Researcher: The target is thiaminase-2 from Actinomycetes, and the site is a patch of helices and neighbouring loops. The binder is a nanobody.

The target sequence is: MSLSERLHTVGRPLVDEQLAHPTVAGIAGGDLDERTFASWLEQDYLYLLDYVRVFARLAWQAPPAHLESLIDLAHSTLHEELELHRSLSAEFGADLDGASKGPVCRAYTSWLIAAAADYGEGLAAVYPCMWGYSTLGAELAERAAAAGPRYRRWIETYSDPGFAELTRHVAGMLEESGVDPERAEELFLQGMRFEVDFWTVPE

The starting nanobody is: QVQLVESGGGLVQPGGRLRLSCAASGFTFDYVNMQWYRQSPGTERELVAAIIISVDFTDYGDSVKGRFTISRDNAKTTVYLEMNSLKPEDTATYYCSALYKSEYYWGRGTQVTVSS

This is the structural model for those sequences.
């Protein structure tokens, strides 16, 4: 069993937990309270700013074979994913400039930055977000006929085959990193738990 | 029913120490994230410390890092905030909060006053 297959096996229950989370169920049904989604966009925007920094820190450490991919990840997060959040924020009335991190966002971003001190461990720490959202997006796309147009753009972003391919590419880099498999699993499960908790916006 | 009860607040001189407790009941303690917030009159509530039990990770606000320590005692279902080198700026009502089953719960707060 490859490292990525091992991680996906242990991570699947946490994807299922996300699918059952009231916020995600609300996106899937198209009936999520818009203020809740706006609050989530605020937290995720703040998260993604640090996620870009984490990719840059990993790029600094990357072997030549991985360098281009990590630069591309930092670039696409900065210029594509953050732009999606700005656009959706205008639609849903989120205040990206006025927002501050809630406790989960603070802990998650601090944990990611700390993990990125080691290349292989940093890859294991960023992987839950990519794999989790790619898997979640694919599941939600199958439900999207019921979702209506309100959240369709968000769902389509993460269900896109290009994102799934990017996620598989990161899994390959993780397998090539030489990270201790037991340590990678520990970090992966910690990140997956952060992903579940992140869906509960701060009050 | 979920309950959070803070204790250990009081009046202390600058440079002093206090230990706050948050006794928790009504949920499975091993699967809850716990936080300490504080609020002074006329200000927004500020995160002081968090313990993310699910990943065994702690986090602190910048103004208290190095001076405050969050910890837990599973047998007593209690989270602590050890407060050292207290300053007048630390004067506030301190609230315990829990993230459990997709909801945040709050205690009533305990007052900490740092003054000579």
């Amino acid at each position: 069993m490859s490292l990525s297959e091992r991680l996906h096996t242990v991570g699947r229950p946490l994807v299922d937990e996300q699918l059952a989370h009231p916020t995600v169920a609300g996106i899937a049904g198209g009936d999520l309270d818009e203020r809740t989604f706006a609050s989530w966009l605020e937290q995720d925007y703040l998260y993604l700013l640090d996620y870009v920094r984490v990719f840059a820190r990993l790029a600094w450490q990357a072997p030549p074979a991985h360098l281009e991919s990590l630069i591309d990840l930092a670039h696409s997060t900065l210029h594509e994913e953050l732009e999606l959040h700005r656009s959706l924020s205008a639609e849903f009335g989120a205040d990206l400039d006025g927002a501050s991190k809630g406790p989960v966002c603070r802990a998650y971003t601090s944990w990611l930055i700390a993990a990125a001190a080691d290349y292989g461990e940093g890859l294991a720490a960023v992987y839950p977000c990519m794999w989790g959202y790619s898997t979640l997006g694919a599941e939600l796309a199958e439900r999207a006929a019921a979702a209506g147009p309100r959240y369709r753009r968000w769902i389509e972003t993460y269900s896109d085959p290009g994102f799934a391919e990017l996620t598989r590419h990161v899994a390959g880099m993780l397998e090539e990193s030489g990270v201790d498999p037991e340590r990678a699993e520990e970090l992966f499960l910690q990140g997956m738990r952060f992903e579940v908790d992140f869906w509960t916006v701060p009050e | 029913q979920v309950q959070l009860v803070e204790s250990g607040g009081g009046l202390v001189q600058p440079g002093g120490r206090l230990r706050l407790s948050c006794a928790a009941s009504g949920f499975t303690f091993d699967y809850v994230n716990m936080q300490w917030y504080r609020q002074s009159p006329g200000t927004e509530r500020e995160l002081v410390a968090a313990i993310i039990i699910s990943v065994d990770f702690t986090d602190y606000g910048d103004s208290v890092k190095g001076r405050f320590t969050i910890s837990r005692d599973n047998a007593k279902t209690t989270v602590y905030l050890e407060m050292n080198s207290l300053k007048p700026e630390d004067t506030a009502t301190y609230y315990c909060s829990a993230l459990y089953k997709s909801e945040y719960y709050w205690g009533r707060g305990t007052q900490v006053t740092v003054s000579s």

How do they meet?

Modeller: Every structure and outcome here is a computed prediction, with no binding measured. Numbering is sequential along each chain, without an antibody scheme. The nanobody's CDR2 loop faces target helix residues Arg106, Ala107, Ser110, Trp111, Gln190 and Phe194. CDR1 meets target Pro103 and Asp197, as does CDR3, which also reaches target loop residues including His21, Thr200 and Glu203. Framework residues add contacts. Each round starts from the best design so far, the baseline.

Researcher: What does the replacement V55I do?

Modeller: It outperforms the start in silico and becomes the baseline. Binder Val55, in CDR2, rests against target Gln190 and Phe194, and isoleucine keeps both partners. Its extra carbon may fill the space beside the aromatic ring more fully.

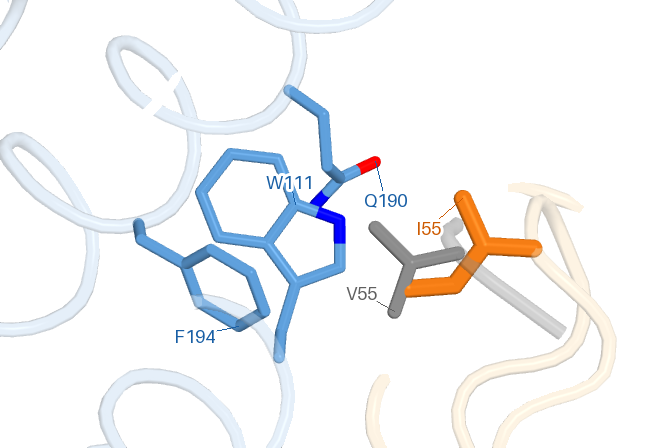
V55I with target Trp111, Gln190 and Phe194, showing the old side chain in gray, the new in orange and target residues in blue. Throughout, dashed lines are the polar contacts of just the one model drawn; the text follows the consensus of the predictions, so the two can differ.

Researcher: And F57Y, in the same loop?

Modeller: It underperforms in silico, so phenylalanine stays. Binder Phe57 lies against target Ala107 and Ser110. Tyrosine keeps those and adds target Arg106, but the nanobody sits differently, perhaps to accommodate the hydroxyl.

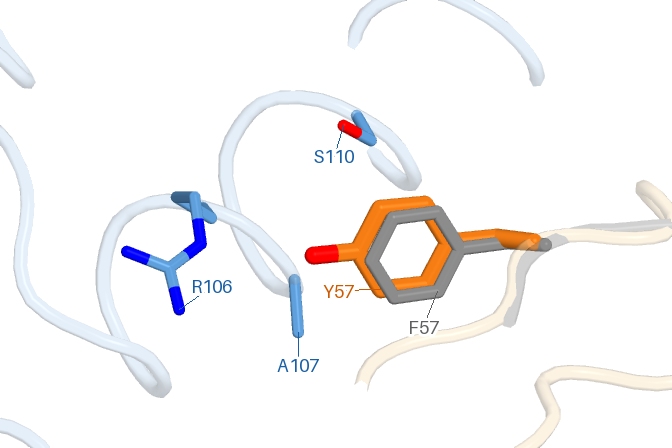
F57Y with target Arg106, Ala107 and Ser110, the old binder overlaid on the new pose.

Researcher: What about Y31E in CDR1?

Modeller: It roughly ties the baseline and is not kept. Neither tyrosine nor glutamate makes a consistent target contact here, which probably explains why trading a ring for a charge matters so little.

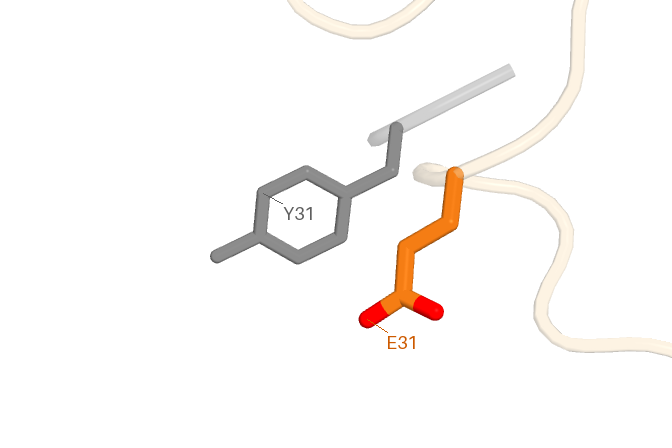
Y31E, with no target residue near enough to draw.

Researcher: How does F57V fare?

Modeller: In silico it underperforms badly and is dropped. Where the binder's ring covered target Ala107 and Ser110, valine may be too short to reach. The variant has no reliable placement, so its contacts are unknown.

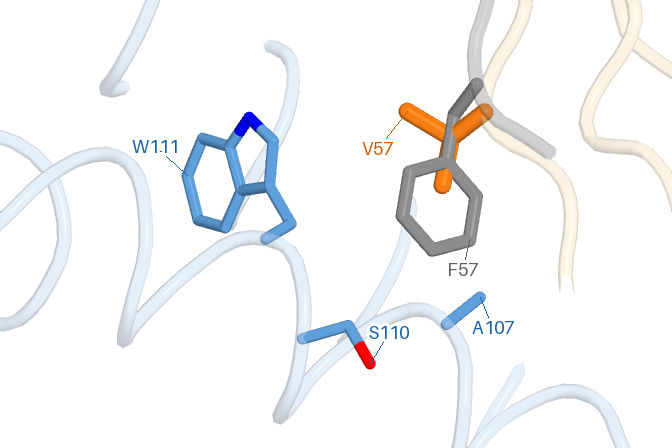
F57V with target Ala107, Ser110 and Trp111.

Researcher: What happens with S54L/L99K/S102N?

Modeller: The trio underperforms by a wide margin in silico and is discarded. In the baseline, CDR2 Ser54 grazes target Gln190. In CDR3, Leu99 leans on target Asp197 and Thr200, while binder Ser102 touches target His21 and has a backbone hydrogen bond with Thr200. Afterwards, the docking is uncertain. Lysine could pair with aspartate in principle, but may sacrifice leucine's packing; no single replacement can be blamed.

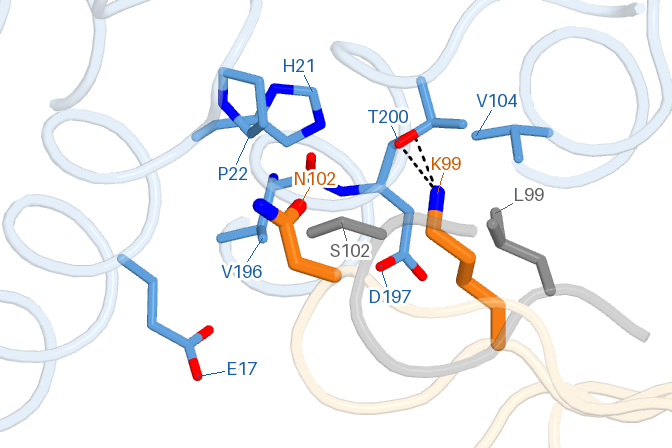
L99K/S102N with target residues including His21, Asp197 and Thr200.

Researcher: And Q35W/I55S/L99S?

Modeller: This also greatly underperforms in silico, leaving the baseline unchanged. Binder Gln35 in CDR1 normally sits against target Pro103, with binder Ile55 and Leu99 covering their own patches. The variant finds no dependable pose. Tryptophan might crowd the proline while the serines remove hydrophobic surface, but these effects cannot be separated.

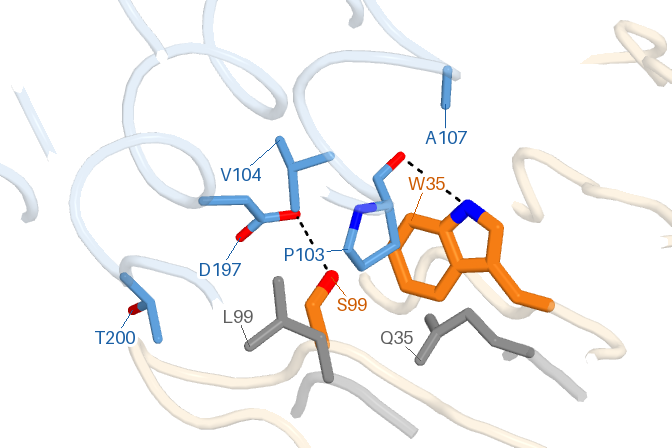
Q35W/L99S with target Pro103, Val104, Ala107, Asp197 and Thr200.

Researcher: What does Y31E/N33Q/I55V give?

Modeller: A design that underperforms in silico and is set aside. Binder Glu31 still has no steady partner, and position 33 in CDR1 shifts its faint contact from target Val104 to Pro103. Binder Val55 keeps target Gln190 but loses Phe194. In the framework, Leu47 leaves target Pro103, and Tyr60 loses its backbone hydrogen bond to target Arg106. Undoing the earlier gain at 55 plausibly contributes, though N33Q may too.

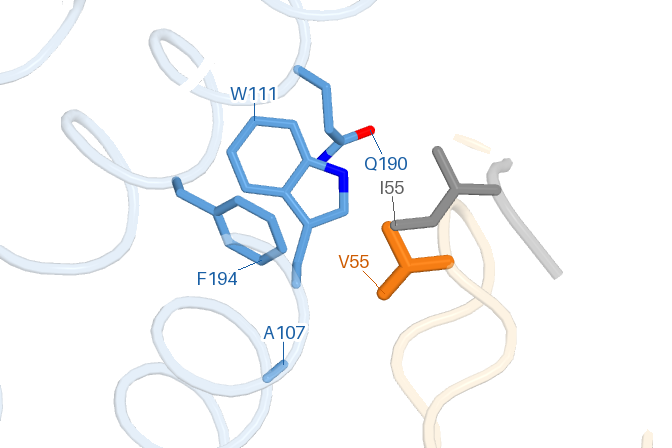
I55V with target Ala107, Trp111, Gln190 and Phe194.

Researcher: How about I55N alone?

Modeller: It underperforms severely in silico, and isoleucine stays. The packing against target Gln190 and Phe194 gives way to an unresolved pose. Asparagine is similar in size but polar, suggesting that this spot prefers a hydrocarbon surface.

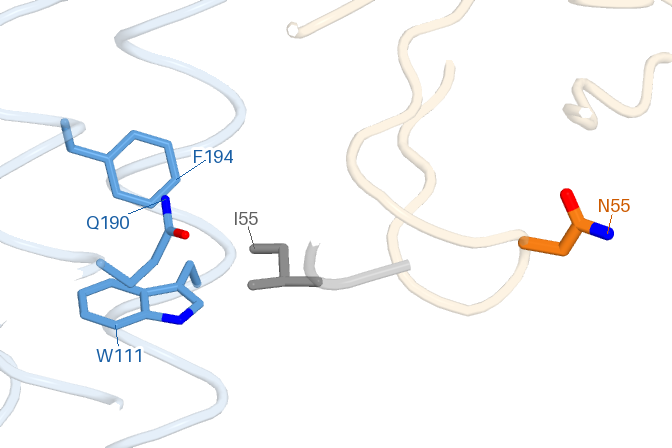
I55N with target Trp111, Gln190 and Phe194, the variant overlaid on the earlier pose.

Researcher: What comes of V32A/F57Y/E103K?

Modeller: It outperforms the baseline by a large margin in silico, and all three replacements join Ile55. Binder Phe57 touched target Ala107 and Ser110; Tyr57 now rests on Ala107 and hydrogen-bonds to its backbone, while binder Ile52 loses contact with that alanine. Binder position 32 in CDR1 has no steady partner either way, and position 103 in CDR3 only brushes target Thr200 with either charge.

The hydroxyl offers a bond that phenylalanine's ring cannot, yet F57Y alone underperformed. Its companions may alter loop shape or charge balance, but the contacts do not settle this, so the credit belongs to the combination.

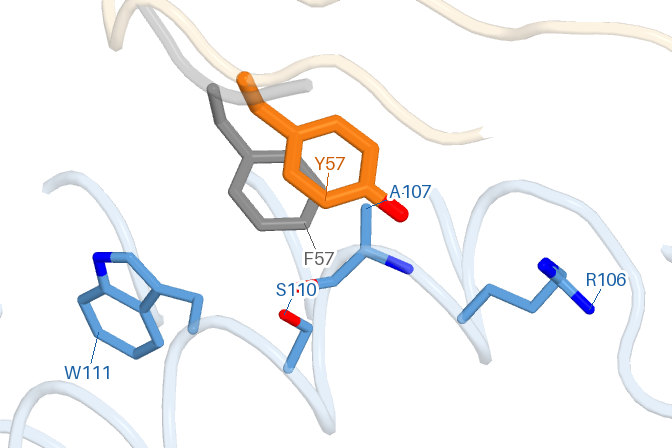
F57Y with target Arg106, Ala107, Ser110 and Trp111.

Researcher: From that baseline, what does D59N do?

Modeller: It underperforms sharply in silico and is rejected. Binder Asp59 in CDR2 forms a salt bridge with target Arg106, whereas the asparagine variant cannot be placed with confidence. The shape barely changes, so the missing negative charge is the likely cause.

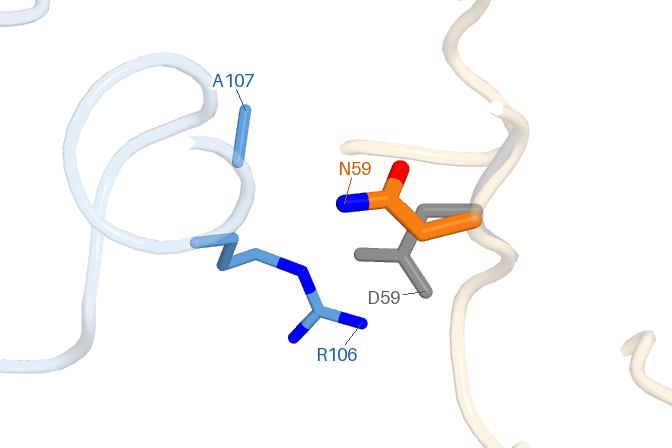
D59N with target Arg106 and Ala107, the variant overlaid on the earlier pose.

Researcher: And D59L/S102T/Y104F?

Modeller: The baseline stands, as this variant heavily underperforms in silico. Before the change, binder Ser102 meets target His21, Pro22 and Thr200, and binder Tyr104 in CDR3 lies across target Pro103, Thr200 and Glu203. No trustworthy pose remains. Leucine cannot form the salt bridge, which could be explanation enough, so the two conservative replacements cannot be judged.

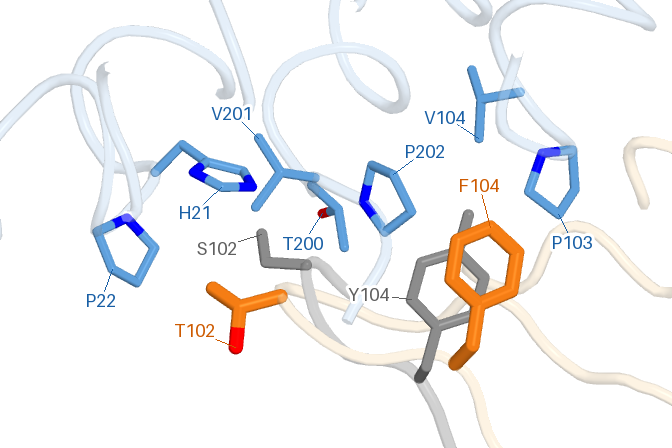
S102T/Y104F with target residues including His21, Pro22, Pro103 and Thr200.

Researcher: How does N33D/L99M/Y104R compare?

Modeller: It underperforms by a long way in silico and is not carried forward. Binder Asn33 only skimmed target Val104 and Asp197; aspartate puts a like charge near the latter. Binder Met99 preserves leucine's partners, but Arg104 exchanges tyrosine's broad packing for glancing contact with target Pro103 and Val104. Binder Tyr57 gains target Ser110 but loses its hydrogen bond, and binder Gln35 and Ser102 lose target Pro103 and His21, respectively. Repulsion and the missing ring are both plausible causes.

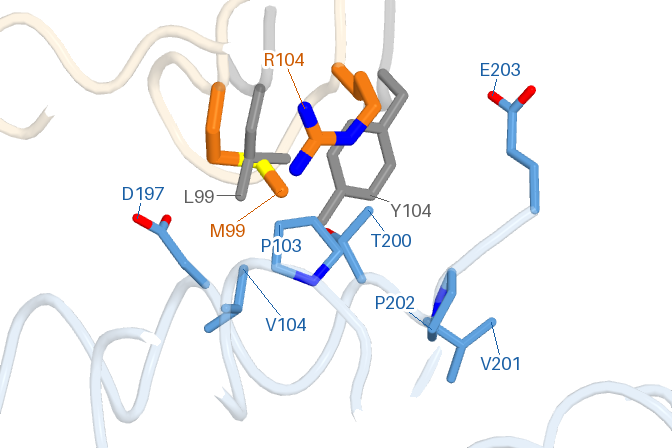
L99M/Y104R with target residues including Pro103, Val104, Asp197 and Thr200.

Researcher: What about I55L?

Modeller: Leucine strongly underperforms in silico, so isoleucine remains. Both touch target Gln190 and Phe194. However, binder Tyr57 moves its hydrogen bond from the backbone of target Ala107 to that of Trp111, which it now also lies against, and binder Ser102 gains a hydrogen bond to target His21. The contacts alone do not explain so large a drop. Different branching may change how CDR2 seats.

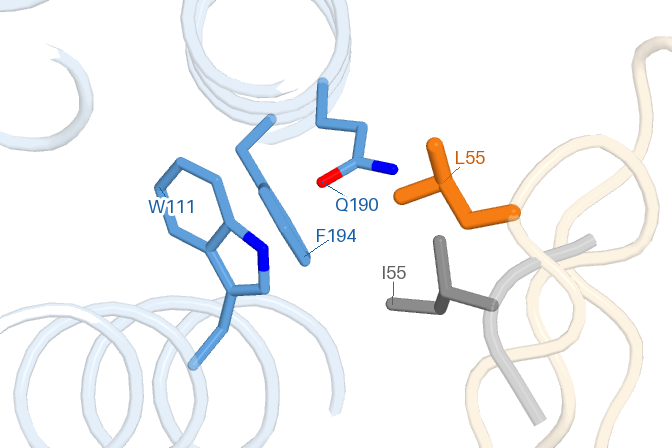
I55L with target Trp111, Gln190 and Phe194.

Researcher: What is the result of A32V/I55T/Y57F?

Modeller: In silico it underperforms greatly, and the baseline holds. Binder Thr55 keeps target Gln190 but loses Phe194. Binder Phe57, lacking the hydroxyl, moves from target Ala107 to Ser110, Trp111 and Ala114, and binder Ser102 leaves target His21. Binder Tyr37, Leu47 and Ser54 gain contacts with target Pro103, Arg106 and Gln190, respectively, apparently without compensating. Each replacement's share is unknown.

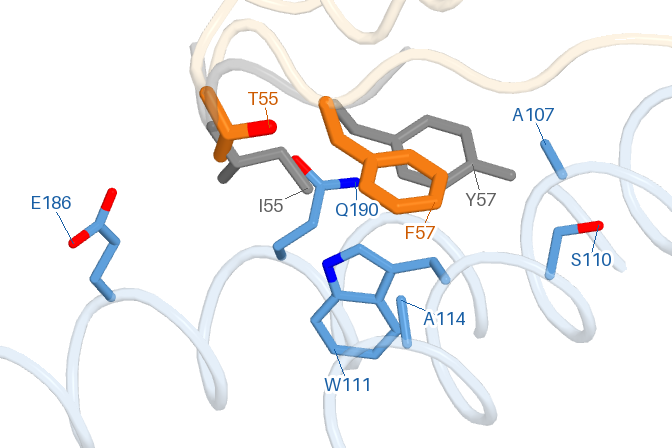
I55T/Y57F with target residues including Ser110, Trp111, Ala114 and Gln190, the old binder overlaid on the new pose.

Researcher: And S54N/I55T/Y57F?

Modeller: It too underperforms by a large margin in silico and is dropped. Binder Asn54 loses serine's light touch on target Gln190, while binder Thr55 hydrogen-bonds to that glutamine but leaves target Phe194. Binder Phe57 contacts target Ala107, Trp111, Gln190 and Phe194, without tyrosine's hydrogen bond. Elsewhere, binder Tyr37 replaces Gln35 against target Pro103, binder Asp62 forms a salt bridge with target Arg106, and binder Ser102 hydrogen-bonds to target His21. Added polar contacts seem not to make up for the altered CDR2 fit.

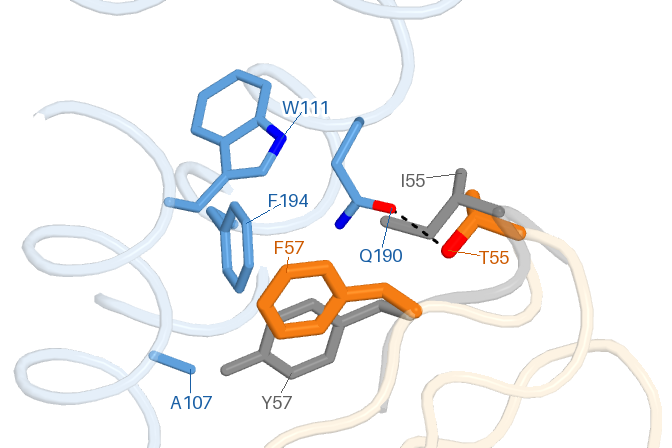
I55T/Y57F with target Ala107, Trp111, Gln190 and Phe194, the old binder overlaid on the new pose.

Researcher: Which design is best overall?

Modeller: The one carrying V32A/V55I/F57Y/E103K. It far outperforms the start in silico, with a confidently predicted interface.

Its sequence is: QVQLVESGGGLVQPGGRLRLSCAASGFTFDYANMQWYRQSPGTERELVAAIIISIDYTDYGDSVKGRFTISRDNAKTTVYLEMNSLKPEDTATYYCSALYKSKYYWGRGTQVTVSS

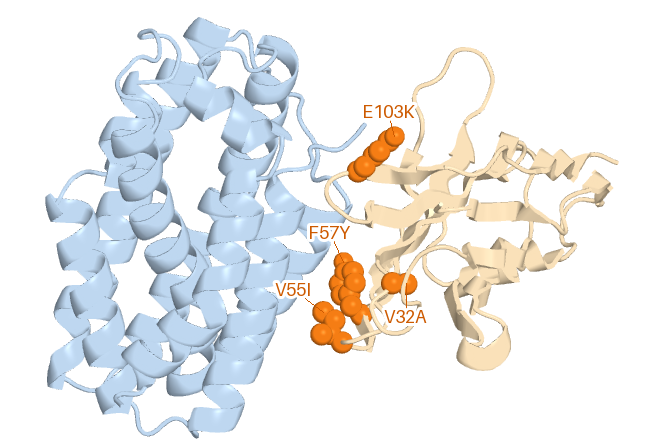
The whole final complex, with the target pale blue, the binder pale orange and side chains that differ from the start as orange spheres.

Researcher: So what does this target want from a binder?

Modeller: The predictions speak most clearly about CDR2. They favor isoleucine at binder position 55, against target Gln190 and Phe194, and negatively charged Asp59 opposite target Arg106. At binder position 57 they favor an aromatic ring, with tyrosine bonded to the backbone of target Ala107 when binder Ala32 and Lys103 accompany it.

The favored design also keeps binder Gln35 against target Pro103, and CDR3 Leu99, Ser102 and Tyr104 around target Thr200, offering aliphatic, small polar and aromatic side chains. Those preferences are less certain, because these positions change only in combinations.

The predictions argue against polar residues or even leucine at binder position 55, a small side chain at 57, a neutral one at 59 and, more tentatively, an acid near target Asp197. They favor preserving this particular fit over simply adding contacts.